User: The target is an ArsR family transcriptional regulator from Nitrososphaerota: MIITTQALKKAILAALADEDMTKILNAVMVISKSVNSIMREQNIPYTTAYRKIKWLLKQGLLVVDRIEITPDGKKSSLVHATLQSIAVKYEQDGMIIVEAEENLNALKKVMKKFLSME

The starting nanobody, numbered sequentially along its chain, is: QLQLVESGGGLVQAGGSMRLSCAASGTLIIQVMGWHRQAPGKQRELVARIVGLKTYYDDSVKGRFTISRDNTKNTVYLQMNSLKVEDTAVYYCAALAQDFAAGSDAKLYWGQGTQVTVSS

Computed backbone of the complex, before any changes:
């Protein structure tokens, strides 16, 4: 589908231009992961990974799809990419077209929770 | 904690248009935003919601209402066109939001509502 929201279009373009953000998005395209798992797998410093994951969550490019209890009894959020493919076209009139496909697996869990909490 | 503040409601004639806004403030991560409405003597019902790129509309408002979201402002909008007397209700903003730092479960937050009155 074509992205018509300018704020979301700008966020997608910014994320694609950032090496850490592309690594994060790719790491959680198929399954959701914690910040620590992403940090270790992608070799990104914790504070950088945490900051960029929060930004991606704020933009709607990530979602928390479940909570996990770690062995020490703490809660950990698992994040999932909300988009599974992105295409960018630069047209001759200077128009930028962004097309994306949603990751329905990531969105179904969040949607079910919203509908059940009414 | 999350606070939702609606604006844009009021009185409008049938066939008219109105735009509702809902600004979210706070540090929580918002996963879903939407609009519900409650007409006198009826239960609150979902009007529209948005998560990521996906929108949902109740059949009674399809083609007349448009939901949109600006994640940089944590704001959701409801553009209401071709308004009918049956659209008269209190419209509530809702958000499913989570404290990411604490890893807590998401909770549903509600605004105080804004009255929309459509006169014939």

Reply: All structures and binding outcomes here are computed predictions, not laboratory measurements.

User: What comes of swapping the binder's A to E at position 101 and L to Y at position 108?

Reply: The design ranks lower than the starting sequence. In CDR3, E101 gains a salt bridge to target K54. Y108 keeps target F114 and M117 and reaches E118, which binder H36 stops packing against. These contacts don't clearly explain the drop.

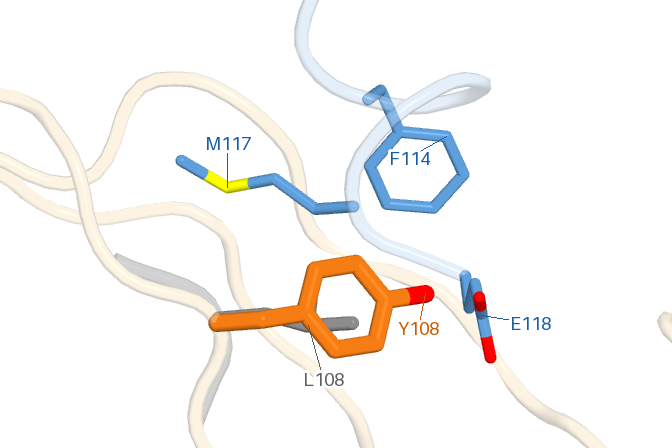
L to Y at position 108, old side chain gray and new orange, with target F114, M117 and E118 in blue. Each close-up shows one of several predicted models, with close polar atoms joined by dashes; the text goes by what most predictions agree on, which may be fewer bonds.

User: And A to Q at position 102 with K to F at position 107?

Reply: It scores about level with the parent sequence. Both CDR3 sites are peripheral: position 102 gives up a faint contact with target K75, and position 107 still only grazes target M117.

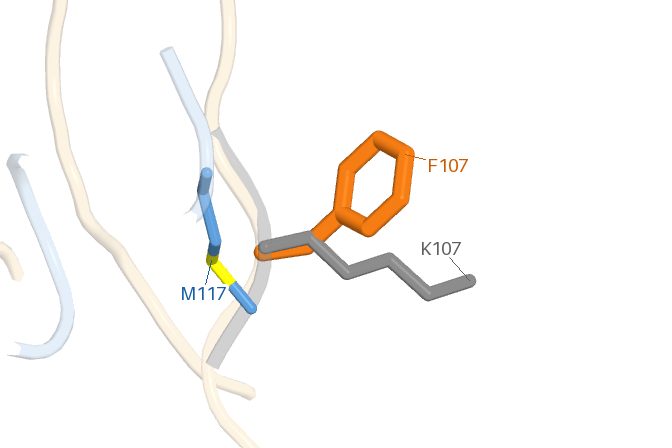
K to F at position 107, with target M117.

User: What about I to L at position 29 and V to M at position 32?

Reply: Predicted binding is essentially unchanged. In CDR1, L29 retains target L57, while M32 extends from target F114 to V110 and M111. Polar contacts lost at binder Q31 and D105 may offset that extra packing.

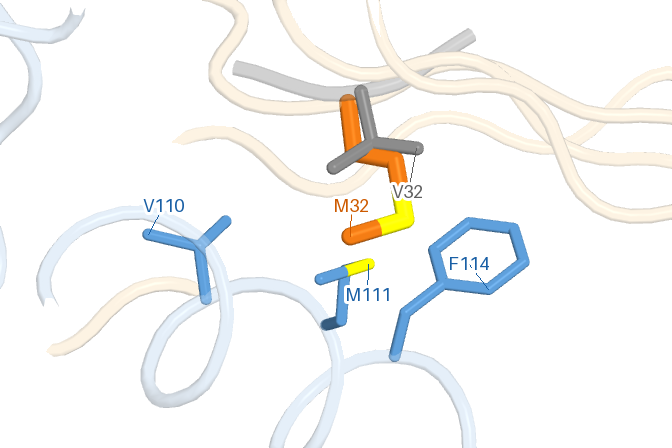
V to M at position 32, with target V110, M111 and F114.

User: How do R to K at position 49 and L to K at position 53 fare?

Reply: They are predicted to impair binding severely. In the parent's CDR2, R49 lies against target M111 and F114, and L53 against target M1, I3, L8 and E102. The variant cannot be placed reliably. Lysine may suit those largely hydrophobic surfaces poorly, but neither swap can be singled out.

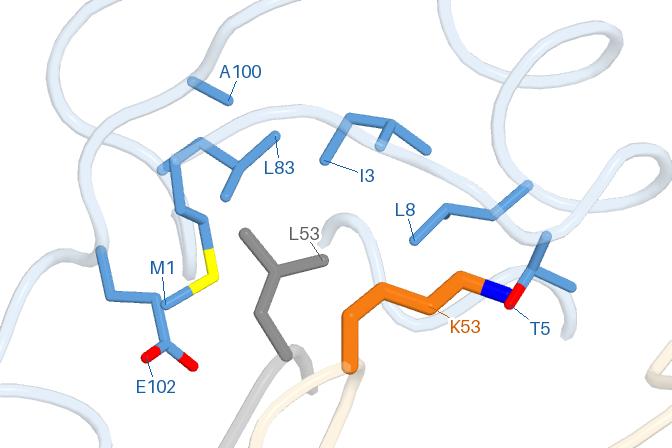
L to K at position 53, overlaid on the parent's pose, with target M1, I3, L8 and E102.

User: And I to L at position 29 alone?

Reply: It ranks alongside the parent sequence. Either isomer rests against target L57, and losing the salt bridge from binder D105 to target K113 has little apparent cost.

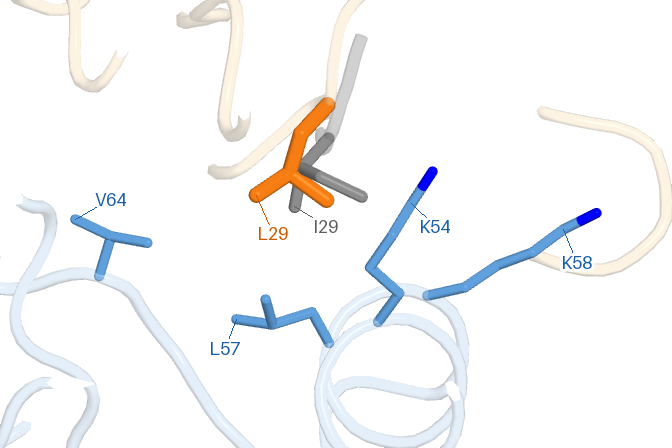
I to L at position 29, with target L57 and K58.

User: What happens with V to I at position 51 and K to L at position 54?

Reply: This design is predicted to bind better and becomes the parent sequence. The pose shifts: position 54 leaves target E102 and L104 for L8 and T82, while position 51 loosens its contact with target M111. Framework L46 also gains target L115. The new hydrophobic packing may help, though the swaps' contributions can't be separated.

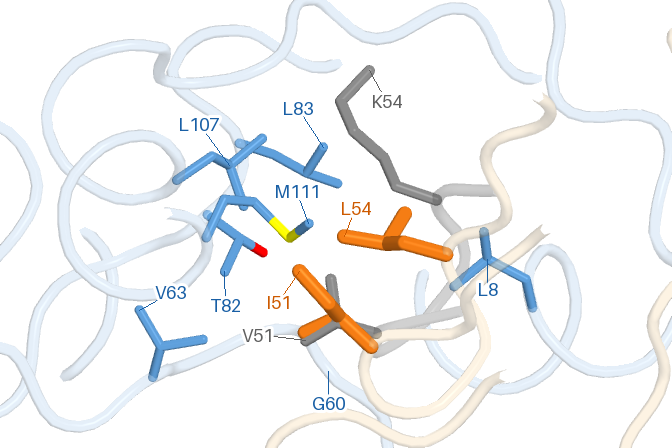
V to I at position 51 and K to L at position 54, old binder overlaid on the new pose, with target L8, T82 and M111.

User: What about L to R at position 54?

Reply: The ranking hardly moves, so leucine stays. Arginine keeps target L8, hydrogen-bonds to T82 and the G60 backbone, and forms a salt bridge with E102. Its long stem and charged tip seem to suit this mixed surface about equally well.

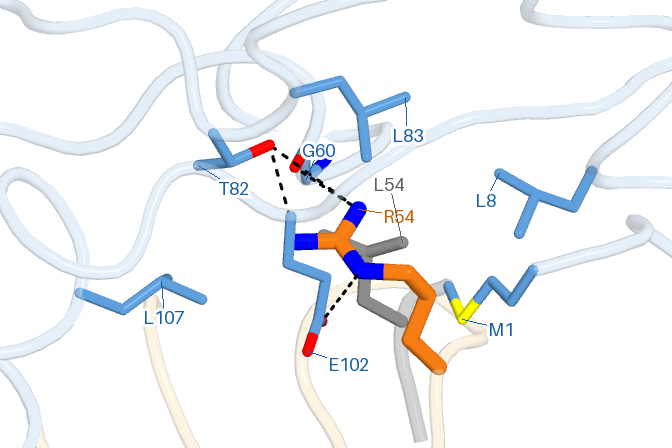
L to R at position 54, with target L8, G60, T82 and E102.

User: And G to R at position 103 with L to I at position 108?

Reply: The design scores on a par with its parent. R103 turns a glancing contact with target K75 into packing and a backbone hydrogen bond, and I108 touches target M117 as well as F114. Binder F100 loses target V35 and V79, perhaps cancelling the gains.

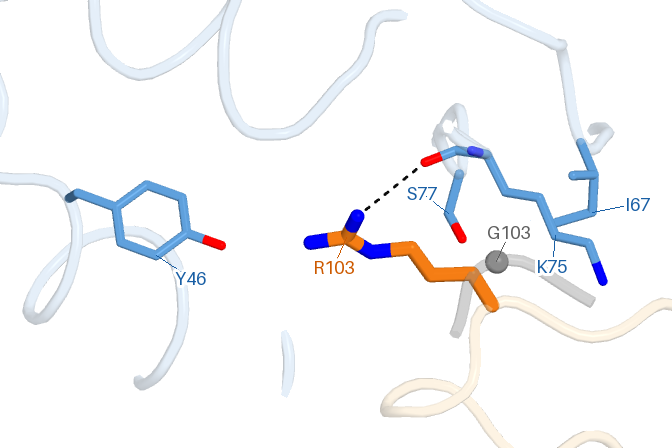
G to R at position 103, with target I67, K75 and S77.

User: How does L to I at both positions 96 and 108 do?

Reply: It is inferior by the score. Position 96 spreads from target K113 to V110 and F114, but position 108 now only skims F114. Branching near the backbone may fit this helix poorly, although I108 is tolerated alongside R103.

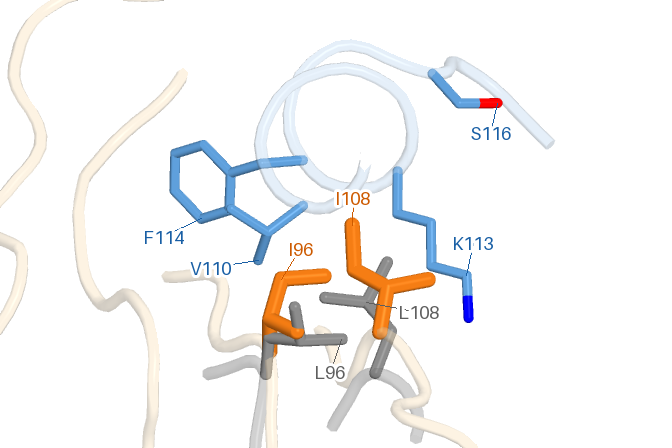
L to I at positions 96 and 108, with target V110, K113 and F114.

User: What of G to V at position 52 and Q to N at position 98?

Reply: Binding is predicted to stay about the same. Valine adds packing on target G60 and T82 that glycine lacks, while the shorter asparagine nearly loses target V64. The effects may balance.

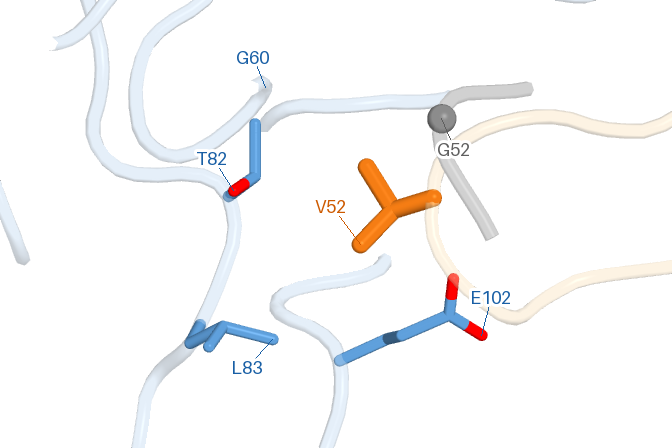
G to V at position 52, old binder overlaid on the new pose, with target G60 and T82.

User: And G to Q at position 103?

Reply: It ranks about even with the parent sequence. Glutamine lies against target K75 and hydrogen-bonds to S77, both of which glycine only brushes. As with arginine, binder F100 loses target V35 and V79, suggesting a trade-off within CDR3.

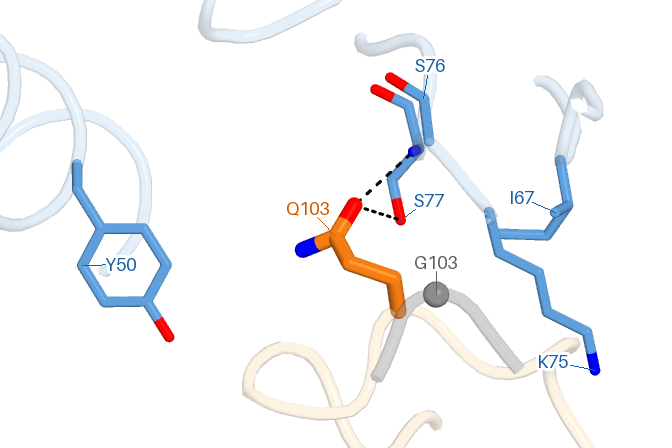
G to Q at position 103, with target K75 and S77.

User: What does Q to G at position 98 do?

Reply: The score barely changes. Glutamine's packing against target V64 disappears, but the backbone of binder F100 gains a hydrogen bond to target S77, which may compensate.

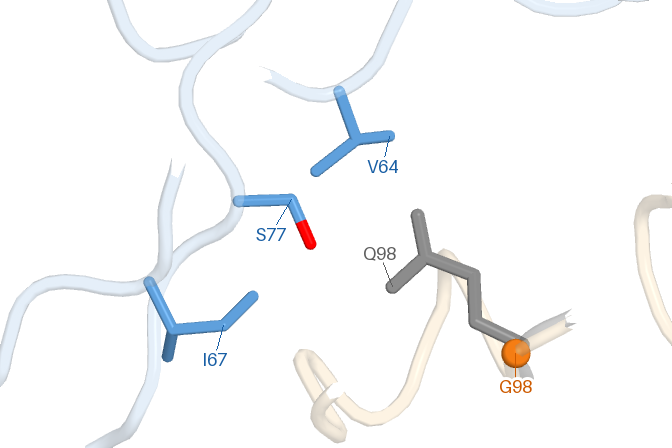
Q to G at position 98, with target V64 and S77.

User: How about L to Y at position 54 with L to E at position 96?

Reply: This design scores below the parent sequence. Position 54 leaves target L8 and T82 for L104, L107, K108 and M111. Position 96 trades target K113 for F114, putting a charge beside an aromatic ring, and binder L46 loses target L115. Either swap could be responsible.

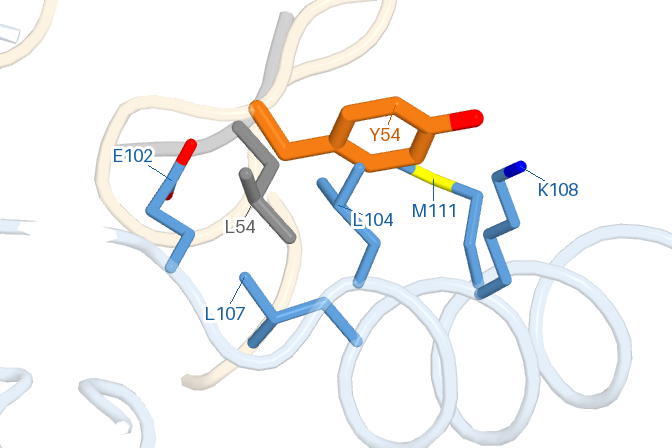
L to Y at position 54, old binder overlaid on the new pose, with target L104, L107, K108 and M111.

User: And L to Y at position 53 with D to Y at position 105?

Reply: The pair is predicted to improve binding, and both swaps carry forward. Y53 keeps target A7, L8 and the backbone hydrogen bond with Q59, and now packs against Q59 too. Y105 settles against target I67, which aspartate scarcely reaches. Broader aromatic contact at either site may explain the gain.

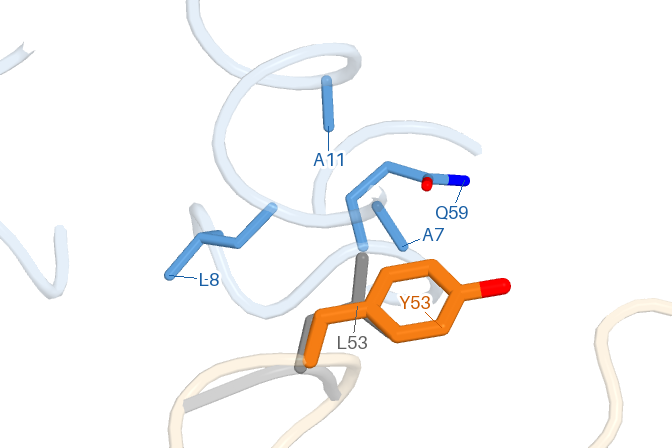
L to Y at position 53, with target A7, L8 and Q59.

User: What comes of L to E at position 54?

Reply: It ranks far lower than the parent sequence. Leucine's packing against target L8 and L107 is lost, and the carboxylate sits near target E102. Binder Y53 also loses its backbone hydrogen bond. Charge repulsion is a likely cause, since arginine is tolerated here.

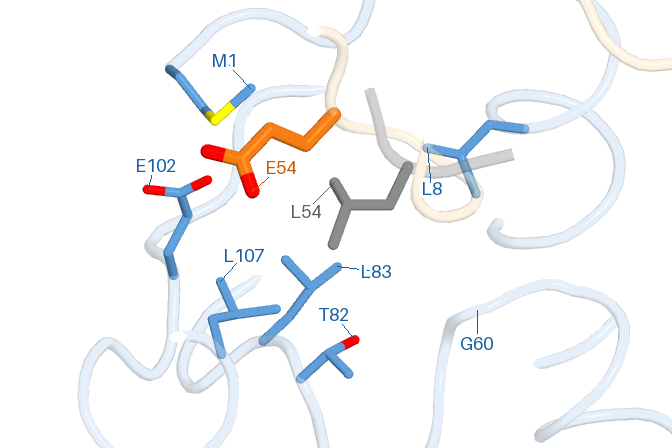
L to E at position 54, with target L8, E102 and L107.

User: And I to D at position 29?

Reply: This design is superior by the score, so the swap is kept. Isoleucine only grazes target K54, whereas aspartate forms a salt bridge with it. That pairing seems to outweigh binder Q31 losing its contacts with target V64.

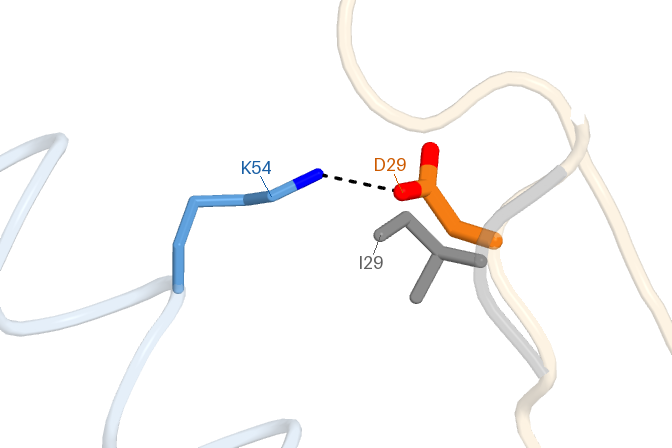
I to D at position 29, with target K54.

User: Which design is best overall?

Reply: The one carrying D29, I51, Y53, L54 and Y105 ranks far higher than the start and has a confidently predicted interface: QLQLVESGGGLVQAGGSMRLSCAASGTLDIQVMGWHRQAPGKQRELVARIIGYLTYYDDSVKGRFTISRDNTKNTVYLQMNSLKVEDTAVYYCAALAQDFAAGSYAKLYWGQGTQVTVSS

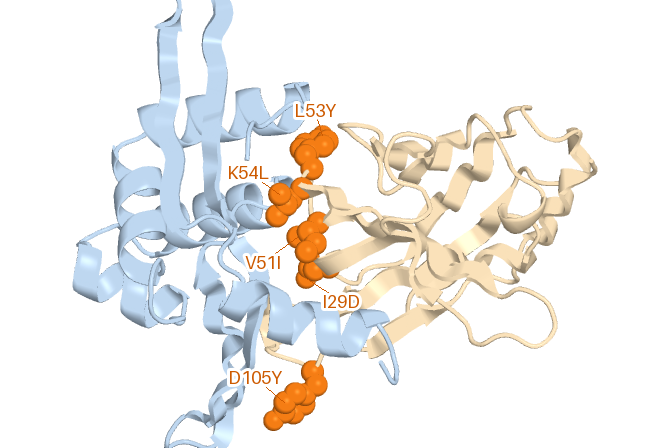
The final complex, target pale blue and binder pale orange, with side chains that differ from the start as orange spheres.

User: What does this target want from a binder?

Reply: The predictions favor broad hydrophobic packing with matched charges nearby. Binder F100 sits among target V35, Y50, L57, V64 and V79, while binder V32, H36, L46, R49, A94 and L108 surround target F114. F100 is never swapped, so its importance is inferred from contacts.

They also favor an acid at binder position 29 facing target K54, leucine or arginine at 54 near target L8, and tyrosines at 53 and 105, judged as a pair. Extra contacts at 32, 52 and 103 bring no net gain in these designs, and the side chain at 98 appears dispensable.

Above all, the predictions argue against glutamate at 54 and lysines at both 49 and 53. They also disfavor the binder pairs E101 with Y108, I96 with I108, and Y54 with E96.